Engineer: How does a small protein grip the exposed edge of a beta strand, where backbone groups want hydrogen bonds and the nearby side chains range from charged to oily? That is the problem on our target, a cytoplasmic protein from Eubacteriales.

The target sequence is MADLENMAFLKLRPVSDTRLTEQVTPLLCPGEKIVQQYQGIRDGVLFTDRRIIAVNTQGFTGRKKAFVAMPYSRIQAYSIESAGVIDFDSEVRIWLAGLGMATFELVAGADIFALARLIGSGVPT

The starting 75-residue minibinder is MLELKLGSLRIRIIERNGRLYLEVYDENASDEDSKKLFKAEVREFRIEKLDDNIIDIYIRTEKGKLILLGLRAEE

Analyst: Every structure and effect on binding here comes from computation, not experiment. The binder's strand from Lys65 to Arg72 pairs with the target's strand from Gln76 to Ser82. Binder Leu37 rests against target Trp95, and a target helix bearing Ile112, Phe113 and Ala116 lies alongside.

Engineer: Take glycine 70 to alanine with leucine 71 to tryptophan. In that binder strand, Gly70 pairs its backbone with target Tyr78, and Leu71 touches target Ala77. Does this undermine the starting design?

Analyst: Yes, predicted binding suffers, so the start remains the current lead. No reliable bound arrangement emerges. Either added bulk could crowd the paired strands.

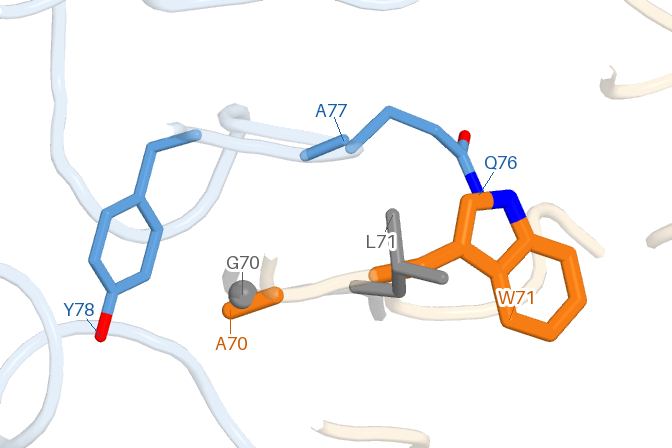
Glycine 70 to alanine and leucine 71 to tryptophan near target Gln76, Ala77 and Tyr78, with old side chains gray, new ones orange and target residues blue. The close-ups each come from a single predicted structure, whose polar contacts are dashed; the text goes by what most predictions agree on, which may be fewer bonds.

Engineer: If the binder carries only glycine 70 to glutamine, at that pairing with Tyr78, does binding get stronger?

Analyst: No, it is predicted to weaken, and the placement is uncertain. Glycine has no side chain, so it may suit a spot with little room.

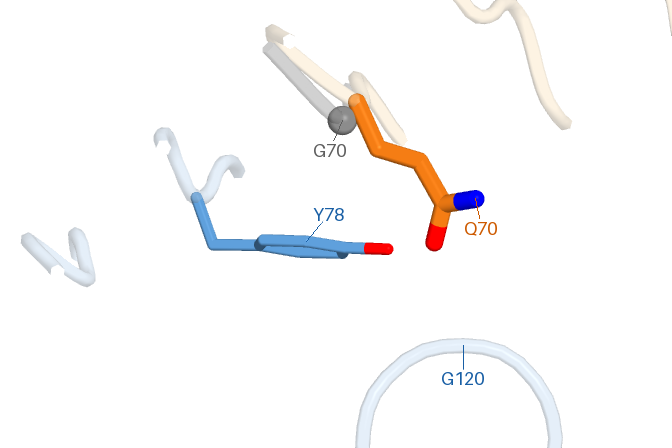
Glycine 70 to glutamine near target Tyr78 and Gly120.

Engineer: Consider lysine 65 to methionine with arginine 72 to lysine. Lys65 forms a salt bridge with target Glu81. Arg72 pairs with target Gln76 and hydrogen-bonds to the backbone of target Tyr72, Ile119 and Gly120. Is binding tighter?

Analyst: No, modelled binding is weaker, with no dependable complex to inspect. Methionine cannot form a salt bridge, and lysine lacks arginine's broad set of hydrogen-bond donors. Either loss could matter.

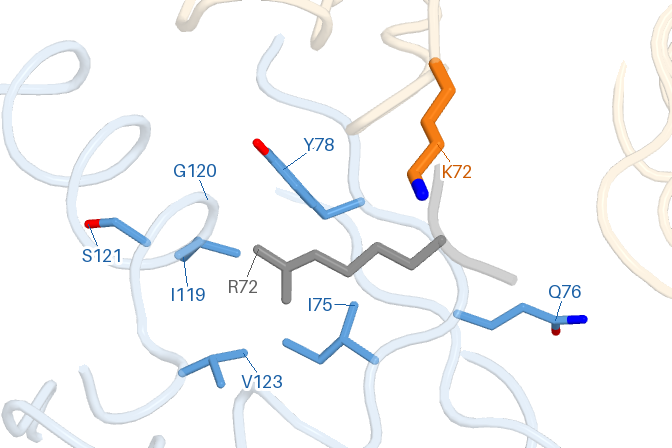
Arginine 72 to lysine, overlaid on the earlier design's pose, near target Gln76, Ile119 and Gly120.

Engineer: How do leucine 37 to phenylalanine and leucine 69 to phenylalanine affect engagement? These leucines sit on separate binder strands, touching target Trp95 and Ser79 respectively.

Analyst: They weaken predicted engagement, and the binder finds no convincing position. Rigid rings may fit poorly where leucines sit, though the two changes cannot be separated.

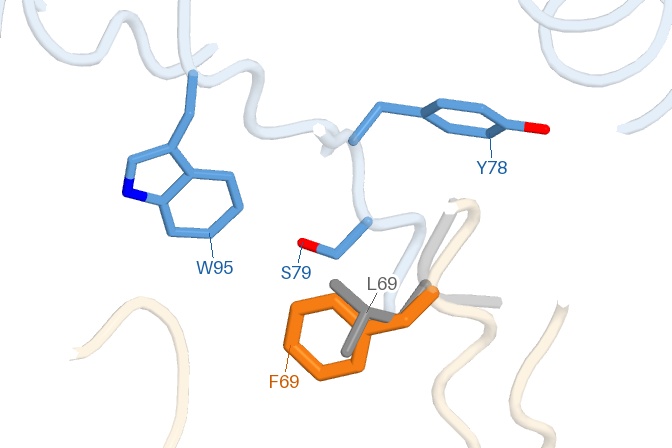
Leucine 69 to phenylalanine near target Tyr78, Ser79 and Trp95.

Engineer: Do glycine 70 to glutamate and arginine 72 to asparagine undermine the lead? The old residues pair with target Tyr78 and Gln76.

Analyst: Yes, in the prediction they do, again without a trustworthy complex. Glutamate adds bulk and charge, while asparagine is probably too short to reach the backbone around target Gly120.

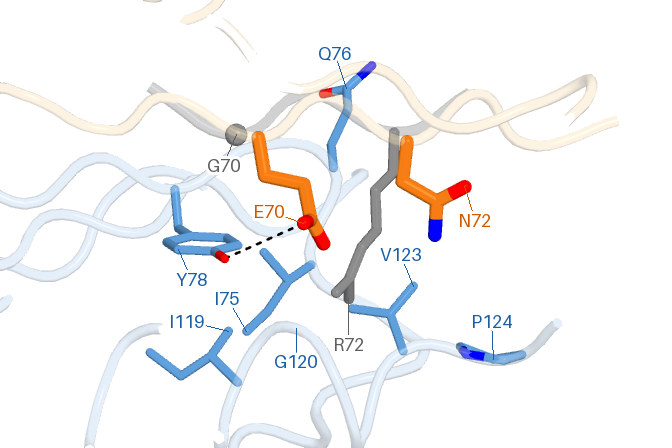
Glycine 70 to glutamate and arginine 72 to asparagine near target Gln76, Tyr78 and Gly120.

Engineer: With lysine 65 to arginine and glutamate 74 to leucine, would binding strengthen? Lys65 bridges to target Glu81, and Glu74, in the binder's tail, touches target Ala97.

Analyst: Yes, it is predicted to strengthen, and this becomes the current lead. Arg65 keeps the salt bridge and also reaches target Ser82 and Ala83. Leu74 lies against target Arg74, Ile75 and Gln76, and binder Leu37 gains a backbone hydrogen bond to Trp95. Both ends of the strand seem better seated, but neither change earns the credit alone.

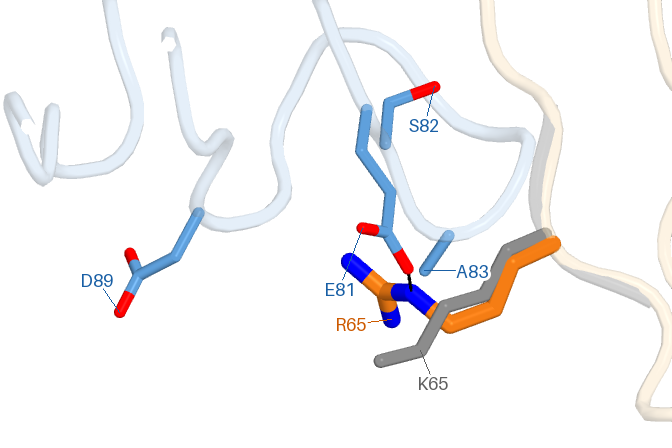
Lysine 65 to arginine near target Glu81, Ser82 and Ala83.

Engineer: On this lead, does glycine 70 to glutamine bind more tightly? Gly70 still offers just its backbone to target Tyr78.

Analyst: No, computed binding is weaker. Gln70 keeps the pairing and adds packing against Tyr78, so the contacts do not explain the loss. Accommodating the side chain may introduce strain.

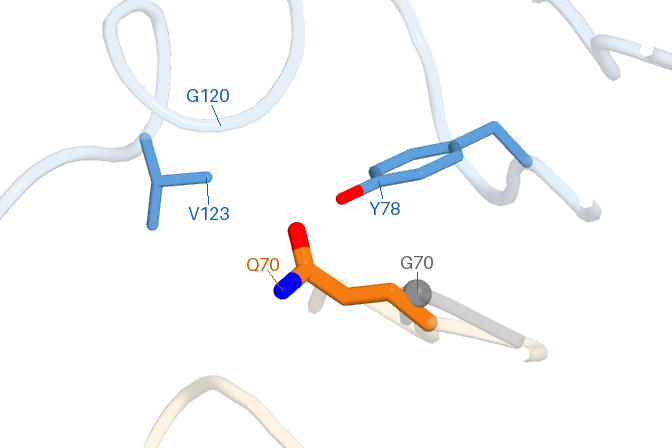
Glycine 70 to glutamine near target Tyr78, Gly120 and Val123.

Engineer: How would leucine 66 to phenylalanine with glycine 70 to tyrosine alter engagement? Leu66 pairs with target Ser82 and touches Gly84, while Gly70 pairs with Tyr78.

Analyst: Modelled engagement weakens. Both pairings survive, Tyr70 meets Tyr78, and binder Arg72 gains a bond to the backbone of target Ser73. But Phe66 loses Gly84, and binder Leu71 leaves Ala77, suggesting that the strand sits less snugly.

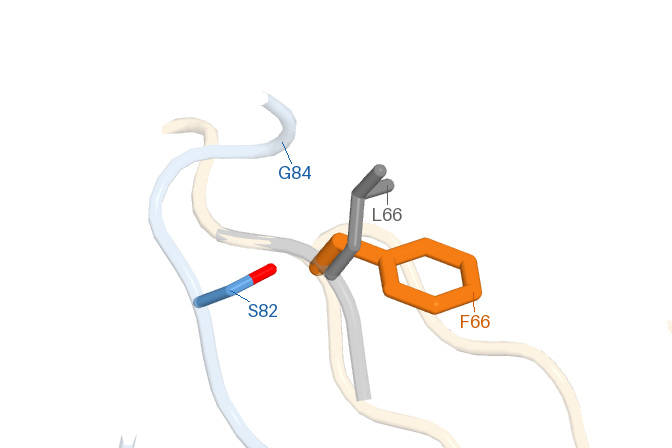
Leucine 66 to phenylalanine near target Ser82 and Gly84.

Engineer: Do arginine 65 to tyrosine and arginine 72 to alanine undermine the lead? Arg65 holds target Glu81, and Arg72 bonds to target Gln76 and Gly120.

Analyst: Yes, the predicted loss is large, and no credible complex remains. Removing both arginines plausibly loosens a polar anchor at each end of the strand.

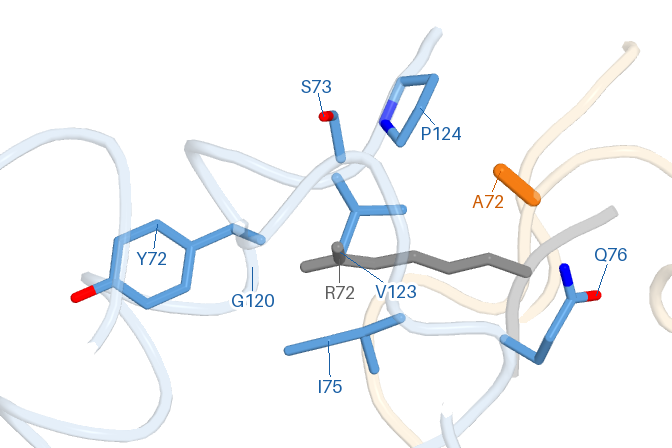
Arginine 72 to alanine near target Gln76, Gly120 and Val123.

Engineer: Would aspartate 56 to threonine with leucine 69 to phenylalanine strengthen binding? Asp56, on a neighboring binder strand, only grazes target Tyr78, and Leu69 touches Ser79.

Analyst: No, it is expected to weaken. Thr56 stays marginal. Phe69 touches target Tyr78, Ser79 and Trp95, and binder Leu68 reaches the helix. However, binder Leu37 loses its bond to Trp95 and Leu66 loses Gly84. The ring may gain contacts by displacing others.

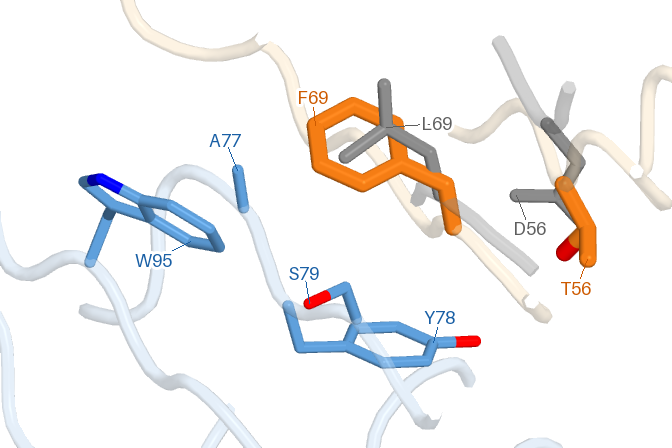
Leucine 69 to phenylalanine and aspartate 56 to threonine near target Tyr78, Ser79 and Trp95.

Engineer: Does leucine 66 to tyrosine with leucine 68 to phenylalanine bind more tightly? Leu66 pairs with target Ser82 and touches Gly84, and Leu68 pairs with target Ile80.

Analyst: Yes, predicted binding is tighter, making this the current lead. Both pairings persist. Tyr66 covers target Ala83 and Gly84, while Phe68 meets target Tyr78 and Ala116. The rings probably bury more surface around these small residues, though their separate contributions are unknown.

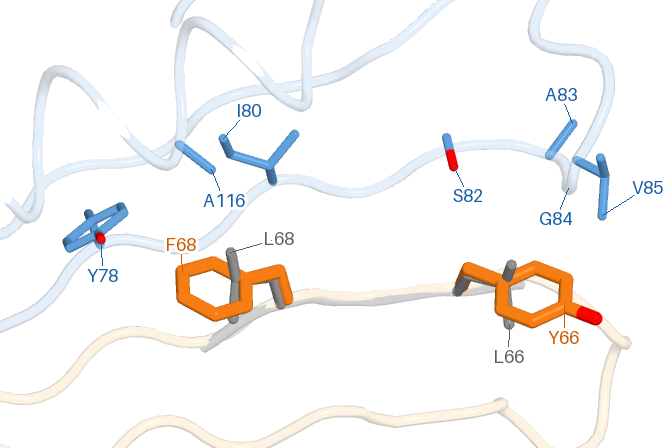
Leucine 66 to tyrosine and leucine 68 to phenylalanine near target Tyr78, Ala83, Gly84 and Ala116.

Engineer: What do lysine 35 to valine and glycine 70 to glutamine do to engagement? Lys35 is in a binder loop without lasting target contact, and Gly70 pairs with Tyr78.

Analyst: They weaken it in the model. Val35 makes no lasting contact either. Gln70 leans on Tyr78, and binder Arg72 gains a bond to the backbone of target Tyr72. Those contacts do not explain the decline, but glutamine's earlier showing makes it the likelier cause.

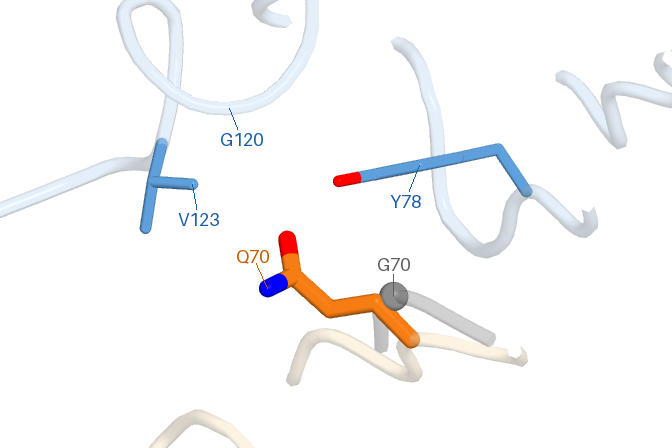
Glycine 70 to glutamine near target Tyr78, Gly120 and Val123.

Engineer: Does serine 8 to tyrosine undermine the lead? Ser8, in a binder loop, just brushes target Gln76.

Analyst: No, predicted binding keeps pace, and the lead retains serine. Tyr8 finds no consistent partner on the target, so its ring apparently adds little.

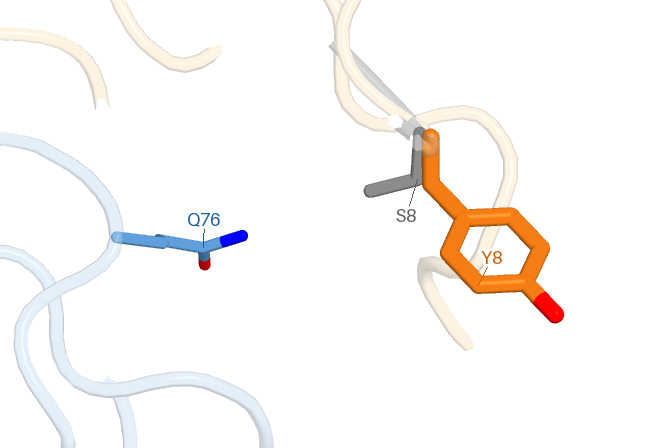
Serine 8 to tyrosine near target Gln76.

Engineer: With phenylalanine 38 to methionine and arginine 72 to tyrosine, would binding strengthen? Phe38, on a binder strand, skims target Ser79 and Trp95. Arg72 pairs with target Gln76 and here hydrogen-bonds to Tyr78.

Analyst: No, predicted binding falls sharply, and the placement becomes unreliable. Every variant replacing Arg72 has fared badly, suggesting that its reach and donors matter. Each carries another change, though, and Phe38 could support the binder's fold.

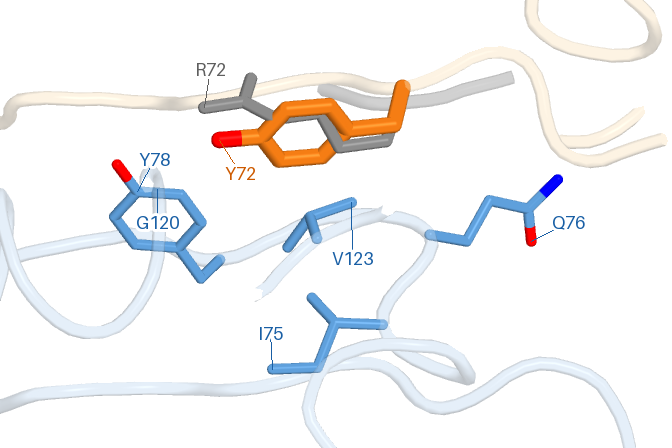
Arginine 72 to tyrosine near target Gln76, Tyr78 and Gly120.

Engineer: Is binding tighter with aspartate 26 to asparagine and arginine 65 to leucine? Asp26, on a binder strand, now scarcely meets target Gln76. Arg65 bridges to Glu81 and touches Ser82 and Ala83.

Analyst: No, computed binding is weaker. Asn26 hydrogen-bonds to Gln76, and Leu65 still touches Glu81 and Ala83, but the salt bridge and the Ser82 contact disappear. Losing the charge pair probably outweighs the new bond.

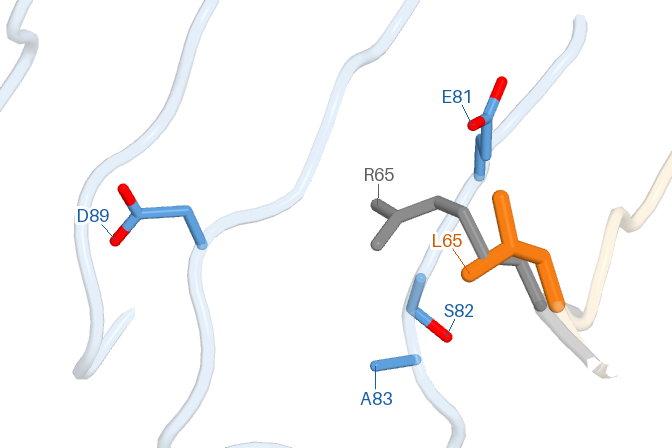
Arginine 65 to leucine near target Glu81, Ser82 and Ala83.

Engineer: How does phenylalanine 68 to isoleucine affect engagement? Phe68 pairs with target Ile80 and touches Tyr78 and Ala116.

Analyst: It strengthens predicted engagement and becomes the current lead. Ile68 keeps the pairing, gives up Tyr78 and nestles against target Ile112, Phe113 and Ala116. Binder Tyr58 also reaches Phe113. Isoleucine favors strands, and its compact branched shape may let the helix sit closer.

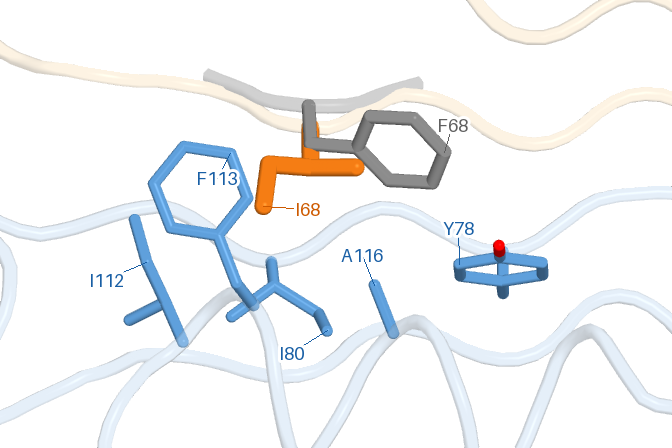
Phenylalanine 68 to isoleucine near target Ile80, Ile112, Phe113 and Ala116.

Engineer: Which design comes out best overall?

Analyst: That one, carrying Arg65, Tyr66, Ile68 and Leu74. It is predicted to bind far better than the start, with a confidently modelled interface.

Its sequence is MLELKLGSLRIRIIERNGRLYLEVYDENASDEDSKKLFKAEVREFRIEKLDDNIIDIYIRTEKGRYIILGLRALE

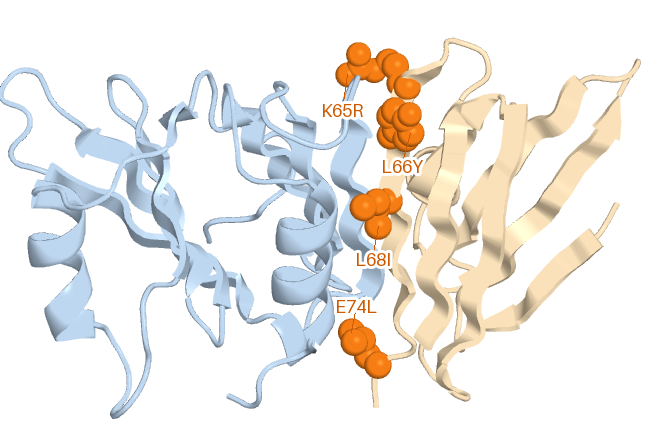
The whole final complex, with the target pale blue, the binder pale orange and side chains that differ from the start as orange spheres.

Engineer: So what does this target want from a binder?

Analyst: The predictions favor a strand whose positions 66, 68, 70 and 72 pair with target Ser82, Ile80, Tyr78 and Gln76. They favor arginine at both ends, at 65 for the salt bridge to Glu81 and at 72 for hydrogen bonding near Gly120. Position 68 does best with a branched hydrophobic side chain against the helix. Tyrosine at 66 over Ala83 and Gly84, and leucine at 74 beside Ile75, also appear suitable, though each arrives with another change.

The same predictions argue against any of the side chains tried in place of Gly70, losing the charge at 65, or replacing Arg72. Less certainly, they disfavor aromatic rings at 37, 69 and 71. Extra contacts alone do not ensure better predicted binding, especially when existing ones are displaced.